Target, a coiled coil domain-containing protein from Chromatiales: MNDTSARERFIASTKERLDQLNAEIDKLEARADEVRAESRRKLDAQREEMQQRRDELEKKLREVRAASEAQFDKLKLEAEHAWKAFRNSVNYFRSHFK
Starting binder, a nanobody: EVQLVESGGGLVRAGGSLRLSCAASLRDFEGTSFAIGWFRQDPGKEREFVAAIYWSSGITSYPDSVKGRFTISKDNARNAVYLQMNNLKPEDTAVYYCAVRRYGGTRAEYYQYWGQGTQVTVSS

A model of the two together, with the target as the first chain:
Amino acid sequence: MNDTSARERFIASTKERLDQLNAEIDKLEARADEVRAESRRKLDAQREEMQQRRDELEKKLREVRAASEAQFDKLKLEAEHAWKAFRNSVNYFRSHFK
Amino acid sequence: EVQLVESGGGLVRAGGSLRLSCAASLRDFEGTSFAIGWFRQDPGKEREFVAAIYWSSGITSYPDSVKGRFTISKDNARNAVYLQMNNLKPEDTAVYYCAVRRYGGTRAEYYQYWGQGTQVTVSS
């Protein structure tokens, strides 16, 4: 067994968490009629923000997969920051719902 | 390039069952999170979300209109997704489309690649 398994486990774990957050977005979108009145005009901008943060995270995961072992720790940290940014954008999106 | 090919549509009596299949070329999805879903469409209407499954986790999503009657599943070895449709009603008559998205949400505009569709007709 080589040391690349830590990288593979990190990527797999992060993809599972990404699936979980995306499924939460599915549940929120099913409640579209429960959006706060003052937030309805903002929903499309918030969807775009979540999509941008998700795209940034996926780019970082591809960089982690392609990384040398010397680069892995730095790129893993960057991917964790991108993950937190995506999670925060989902939490903000959720706040628009009653 | 992503290719999606639906099969399994046909004519069935109300109360019957059908199983739709979606063969997907997933070569371009290395290292990414995505979902494969089913939509249906009557002529002149917008496409309606029916089901989705997240490829890595197997998490599924359904609207209330089909929950309990339709089941989405996947076969990783064959790069295929299935929609088991039970207790079919005439209002389930539509063209059914397989589609792929990377983003969360059930809206059709989030889906980037679409198959050509398979007709399901449920007679009374």

The site is a helical surface crowded with charge. Acidic D19, D26, D55 and E58 sit among basic R47, R54 and R62, with small greasy patches at L18, A23 and L61. The binder's Y54, S57 and I59 (CDR2) cover D19 to D26. Its CDR3 spans both stretches of helix: R101 pairs with the target's D26, R102 with E58, and Y103 lies against Q51 and D55. Numbering runs sequentially along each chain, not by an antibody scheme.

Every structure and every verdict on binding here is computed; none is an experimental measurement. Each design is compared with the parent sequence, the best design so far.

Design 1

Were the binder to take on R to M at position 101 and Y to L at positions 103 and 110, the predicted result would be a loss of binding. In the parent sequence, R101 forms a salt bridge with the target's D26, Y103 packs on Q51 and D55 and hydrogen-bonds to D55, and Y110 hydrogen-bonds to E29 and R47. The new side chains have no reliable modelled placement. Probably the greasy replacements cannot restore the lost polar contacts, but the three mutations are not separated. The parent sequence stays.

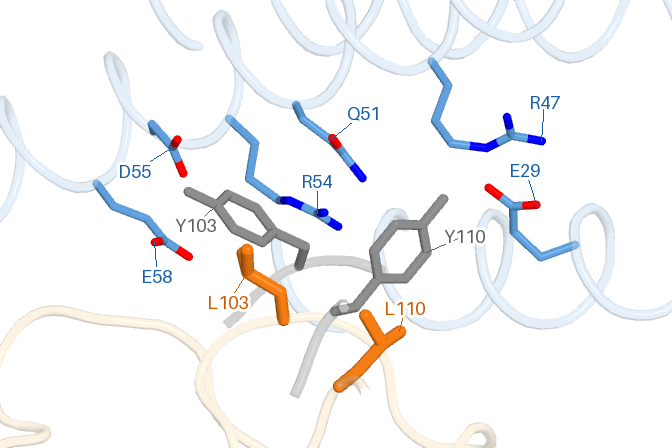
Close-up of Y to L at positions 103 and 110, old side chains gray, new ones orange and target residues blue, including R47, Q51 and D55. Here and below, any dashes link polar atoms that lie close in one sampled model; the text follows the consensus of the predictions, so the two can differ.

Design 2

Predicted binding strength for the S to R variant at position 57 seems far lower than for the parent sequence. S57, in CDR2, packs on the target's D19 and hydrogen-bonds to it through both backbone and side chain. The model does not settle where R57 goes. Opposite charge alone might suggest a good match with D19, so the likelier problem is size: a long side chain replaces a small one in close contact. S57 stays.

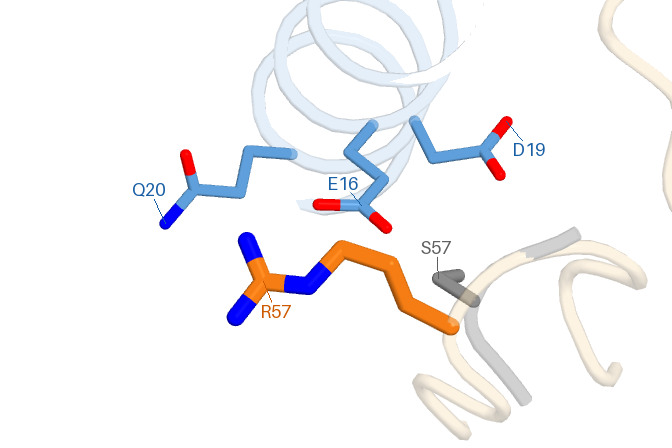
Close-up of S to R at position 57, with target residues E16, D19 and Q20.

Design 3

Scoring of E to D at position 30 against the target places it above the parent sequence, a predicted improvement. E30, in CDR1, has no steady target contact; D30 forms a salt bridge with the target's R62. Nearby, T32 now hydrogen-bonds to E58 and packs on L61, and S61 hydrogen-bonds to D26. Both acids carry the same charge, so the shorter side chain presumably suits this spot better. D30 is carried forward.

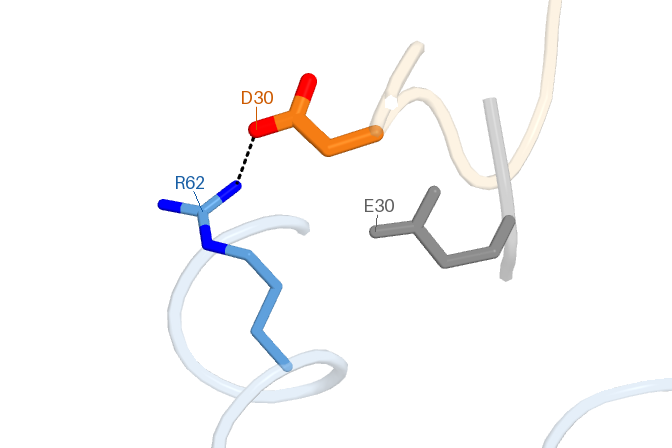
Close-up of E to D at position 30, with the old binder laid onto the new pose and target residue R62.

Design 4

Tagged D to Y at position 30, S to N at position 56 and G to H at position 104, the binder is now predicted to bind the target much less readily. D30 gives up its salt bridge with the target's R62, S56 its hydrogen bond to E16, and G104 its backbone hydrogen bond to N22. None of the three replacements is placed with confidence. Tyrosine has no negative charge to offer R62, which may contribute, but the blame cannot be divided. All three mutations are dropped.

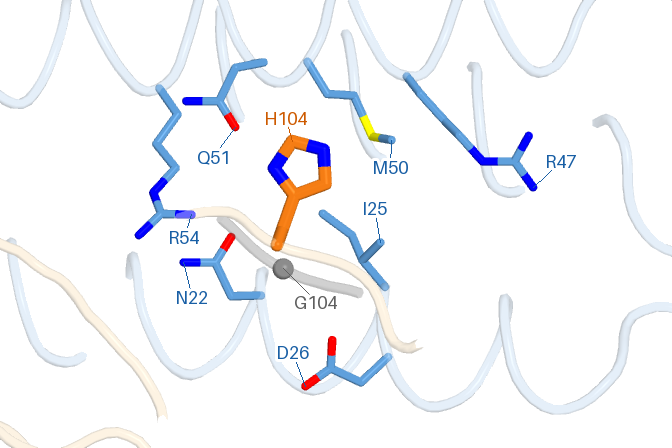
Close-up of G to H at position 104, with target residues including N22, D26, Q51 and R54.

Design 5

Carrying Y to L at position 54 and R to P at position 107, the binder is expected to attach to the target far less firmly. Y54 packs on the target's D19, N22, A23 and D26, and hydrogen-bonds to D26 and to the backbone of N22. R107 forms a salt bridge with D44 while lying near the like-charged R47. Neither new residue has a dependable modelled position. Leucine lacks tyrosine's hydroxyl and proline lacks arginine's charge, so both changes could plausibly cost contacts. The parent sequence stays.

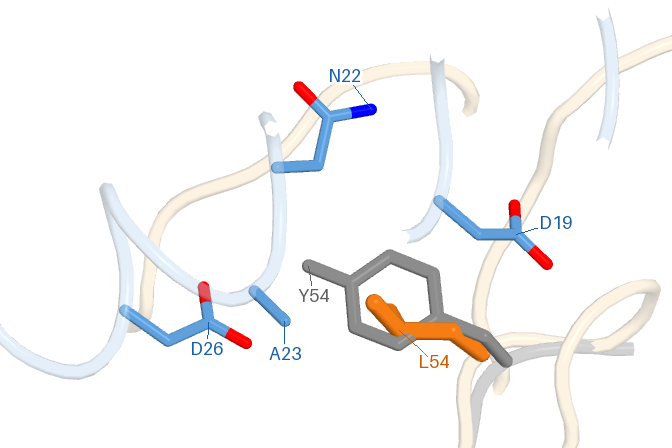
Close-up of Y to L at position 54, with the variant laid onto the earlier design's pose and target residues D19, N22, A23 and D26.

Design 6

Were the binder to take on Y to D at position 103, the predicted result would be a loss of binding. Y103 packs on the target's Q51, R54 and D55 and hydrogen-bonds to D55. D103 instead gains a salt bridge with R54 and a hydrogen bond to Q51, but elsewhere R101 loses its salt bridge with D26, and S33 and R102 lose backbone hydrogen bonds to R54. The new charge pair apparently does not repay those losses. Y103 stays.

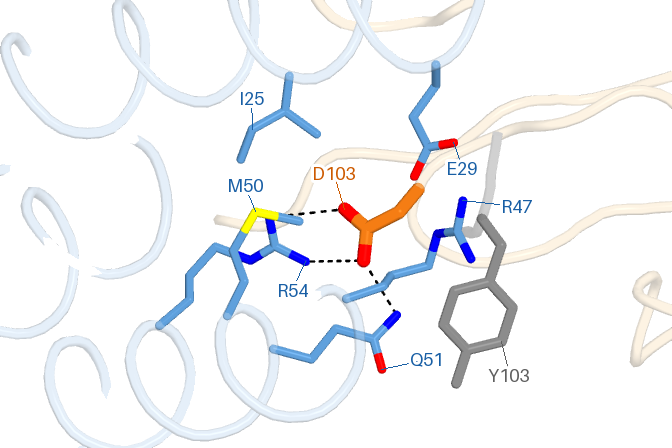
Close-up of Y to D at position 103, with the old binder laid onto the new pose and target residues including R47, Q51 and R54.

Design 7

Predicted binding strength for the Y to R variant at position 54 seems far lower than for the parent sequence. The tyrosine's packing on the target's D19, N22, A23 and D26, and its hydrogen bonds to N22 and D26, have no confident replacement in the model. Arginine could in principle pair with either acid, so charge alone seems a poor substitute for an aromatic ring that also hydrogen-bonds. Y54 stays.

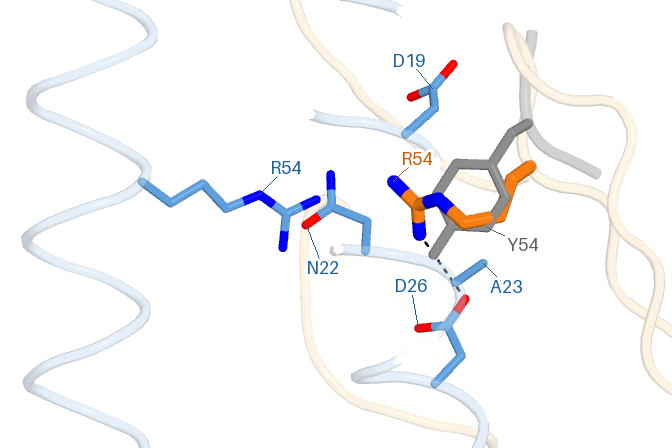
Close-up of Y to R at position 54, with target residues D19, N22, A23, D26 and R54.

Design 8

Scoring of S to K at position 33, Y to N at position 103 and G to K at position 105 against the target places the variant below the parent sequence, a predicted loss. K33 finds a salt bridge with the target's E58, replacing S33's packing on L18 and its hydrogen bonds to D19, N22 and R54. N103 makes only glancing contact with D26, Q51 and R54, and K105 touches nothing steadily where G105 had a backbone hydrogen bond to D26. The whole pose differs, so no single mutation can be blamed. None is kept.

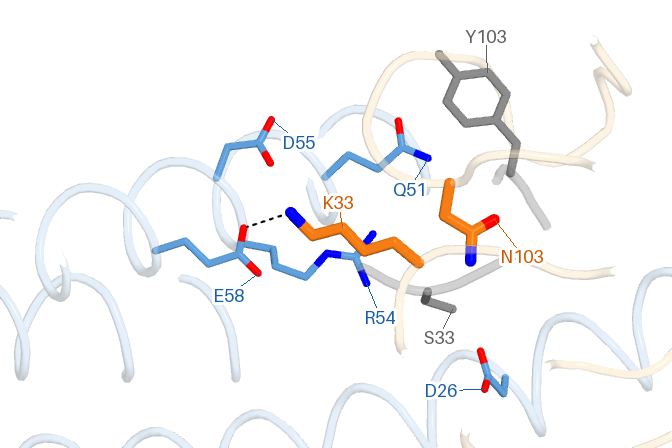
Close-up of S to K at position 33 and Y to N at position 103, with the old binder laid onto the new pose and target residues including D26, R54 and E58.

Design 9

Tagged D to S at position 30 and Y to W at position 103, the binder is now predicted to bind the target less readily. S30 has no steady contact where D30 bridges to the target's R62. W103 packs on R54 and F86 but loses Y103's contacts with Q51 and D55, including the hydrogen bond. Serine has no charge for R62, and tryptophan, though aromatic, lacks tyrosine's hydroxyl; either may matter. The parent sequence stays.

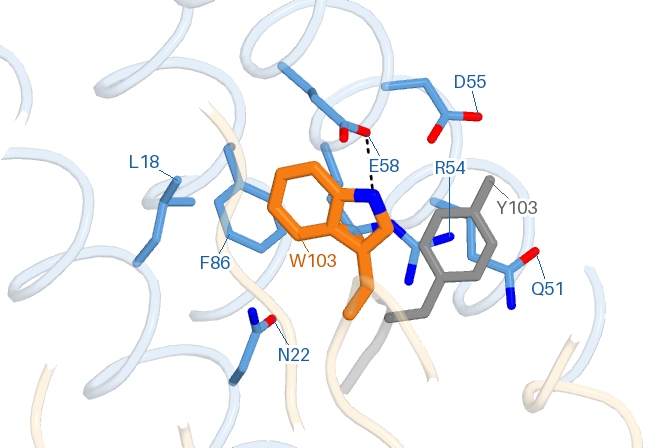
Close-up of Y to W at position 103, with target residues including Q51, R54, D55 and F86.

Design 10

Carrying A to K at position 35, the binder is expected to attach to the target more firmly. A35, in CDR1, has no steady target contact; K35 forms a salt bridge with the target's D26. The pose shifts: Y103 now packs on N22 and S56 gains a backbone hydrogen bond to D19, while S33 loses its backbone bond to R54 and Y54 its bond to the backbone of N22. A positive charge facing an acid is the likely gain. K35 is carried forward.

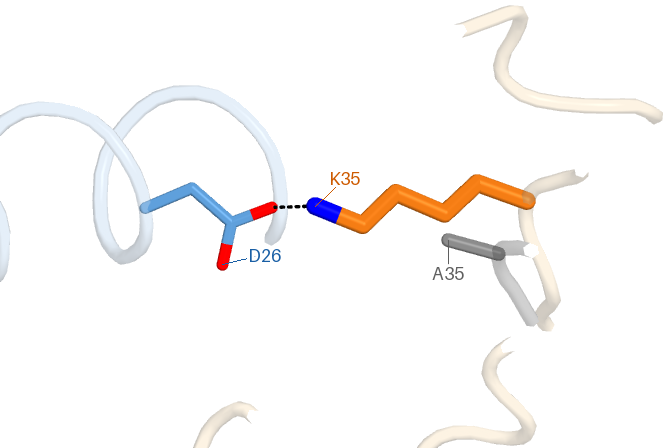
Close-up of A to K at position 35, with target residue D26.

Design 11

Were the binder to take on T to I at position 32, S to F at position 56 and A to R at position 108, the predicted result would be an improvement in binding. I32 packs on the target's K15, E58, L61 and R62, most of which T32 only grazes. F56 packs on K15 and D19 and keeps the backbone hydrogen bond to D19. R108 lies near the like-charged R47, which does not look helpful. The added greasy surface in CDR1 and CDR2 may explain the gain, though the mutations are untested singly. All three are carried forward.

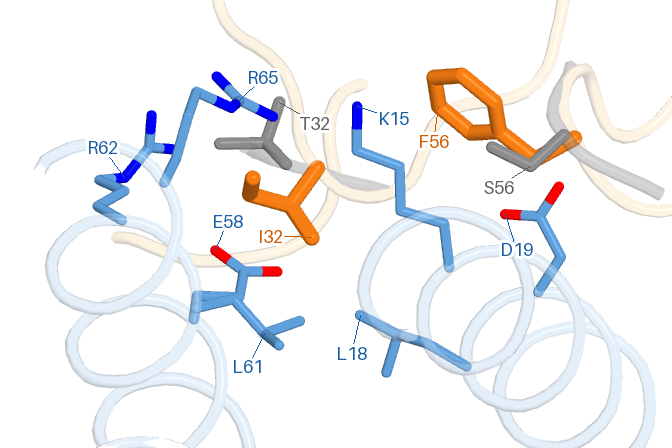
Close-up of T to I at position 32 and S to F at position 56, with target residues including K15, D19, E58, L61 and R62.

Design 12

Predicted binding strength for the variant with I to M at position 32 and F to L at position 56 seems far lower than for the parent sequence. L56 keeps the listed contacts of F56 with the target's K15 and D19. M32, however, only brushes E58, and D30 loses its salt bridge and backbone hydrogen bond to R62. The contacts point towards position 32, where the flexible methionine may fit less well, but they do not prove it. I32 and F56 stay.

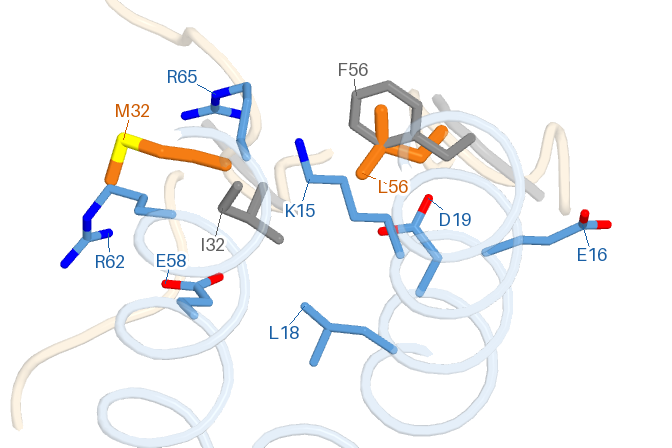
Close-up of F to L at position 56 and I to M at position 32, with target residues including K15, D19, E58 and R62.

Design 13

Scoring of F to M at position 34 against the target places it below the parent sequence, a predicted loss. Both F34 and M34 make only slight contact with the target's D19, so the contacts do not explain the result. F34 stays.

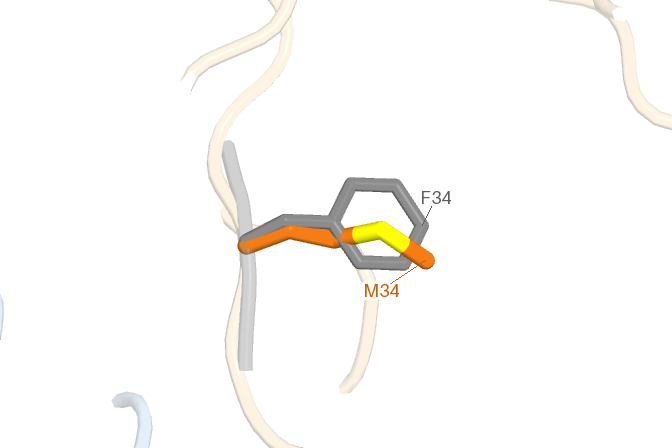
Close-up of F to M at position 34, with no target residue close enough to be drawn.

Design 14

Tagged F to Y at position 29, G to L at position 31 and Y to D at position 103, the binder is now predicted to bind the target less readily. Y29 makes no steady contact, and L31 only grazes the target's K15 and R65. D103 keeps packing on N22 but loses Y103's contacts with D26 and R54. An acid is a poor partner for D26, a plausible part of the loss. None of the three is kept.

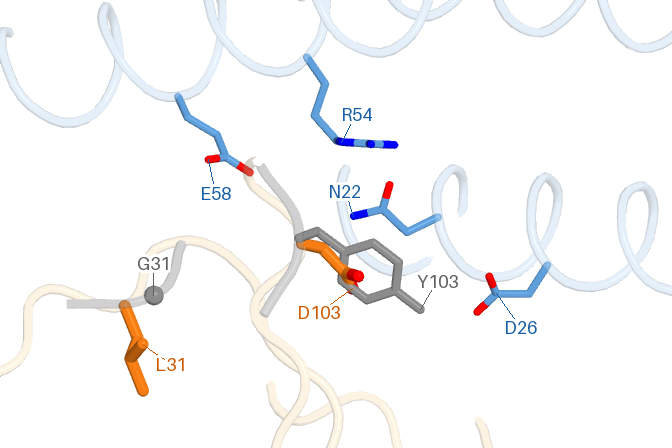
Close-up of Y to D at position 103 and G to L at position 31, with target residues N22, D26, R54 and E58.

Design 15

Carrying G to L at position 31 and G to S at position 105, the binder is expected to attach to the target more firmly. L31 lightly touches the target's K15 and R65. S105 lightly touches Q51 and R54, replacing G105's backbone hydrogen bond to D55. Y54 regains packing on N22 and S57 its side-chain bond to D19, while S33 and W55 lose hydrogen bonds to D19. These mixed changes do not clearly explain the gain. Both mutations are carried forward.

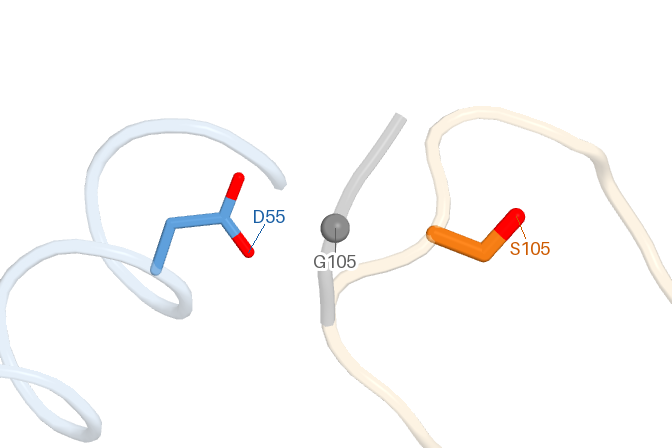
Close-up of G to S at position 105, with target residue D55.

Design 16

Were the binder to take on W to K at position 55 and I to R at position 59, the predicted result would be a large loss of binding. W55 only skims the target's D19, and K55 has no steady contact. I59 packs on Q20 and A23, whereas R59 barely reaches D26 and A30, in a different pose. Swapping greasy bulk for charge probably hurts, but the two positions are not separated. The parent sequence stays.

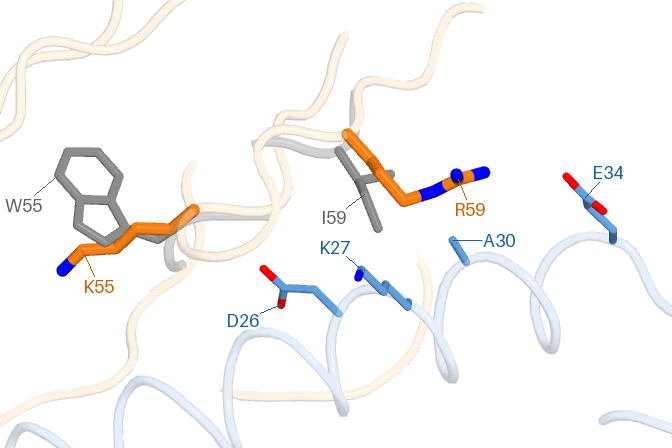
Close-up of I to R at position 59 and W to K at position 55, with the old binder laid onto the new pose and target residues D26, K27, A30 and E34.

Design 17

Predicted binding strength for the F to D variant at position 34 seems far lower than for the parent sequence. D34 gains a hydrogen bond to the target's N22, and D28 a salt bridge with R65. But the pose shifts, and I32 loses its packing on K15, E58 and L61. A small charged residue seems unable to stand in for the phenylalanine. F34 stays.

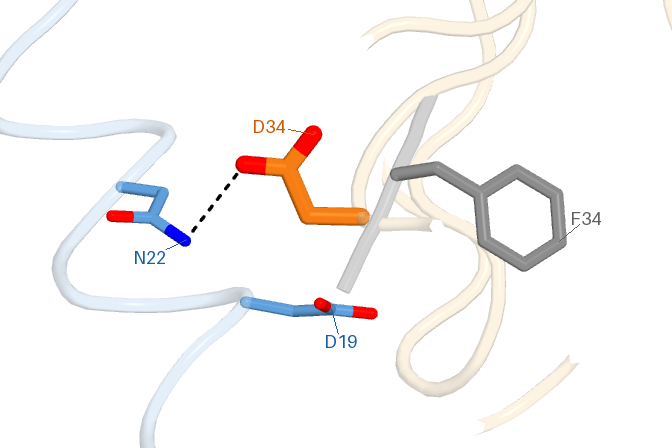
Close-up of F to D at position 34, with target residues D19 and N22.

The best design

The overall best is Design 15, with D30, L31, I32, K35, F56, S105 and R108 in place of the starting residues. Its predicted binding is far stronger than the starting binder's: EVQLVESGGGLVRAGGSLRLSCAASLRDFDLISFKIGWFRQDPGKEREFVAAIYWFSGITSYPDSVKGRFTISKDNARNAVYLQMNNLKPEDTAVYYCAVRRYGSTRREYYQYWGQGTQVTVSS

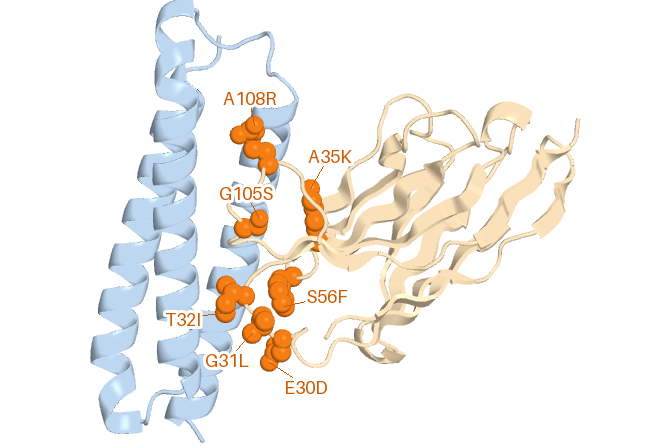
The whole final complex, target pale blue and binder pale orange, with the side chains that differ from the start as orange spheres.

What this target wants

The predictions favor a binder that meets the target's D19 to D26 stretch with a fitted mix of polar and aromatic groups. Position 54 wants tyrosine: arginine alone fails there in the model, and leucine fails in company. Position 57 wants a small hydroxyl residue beside D19, not a long arginine. Position 103 also favors tyrosine; aspartate alone is predicted to be worse, and leucine, asparagine and tryptophan appear only in weaker combinations.

Near D26, a positive charge at position 35 is the clearest single gain, and R101 makes a salt bridge with the same acid. At position 30, aspartate is favored over glutamate, although its bridge to R62 is not among the final design's listed contacts.

Greasy bulk suits position 32, against K15, E58, L61 and R62, and probably positions 56 and 59, though none of these is tested alone. Position 34 should stay phenylalanine, even though its target contact is slight. The gains that include L31, S105 and R108 come in combinations, so their separate worth remains open.

What to avoid is adding charge merely because an opposite charge lies nearby: a new salt bridge helps at position 35, but not at position 103, where it comes with the loss of other contacts.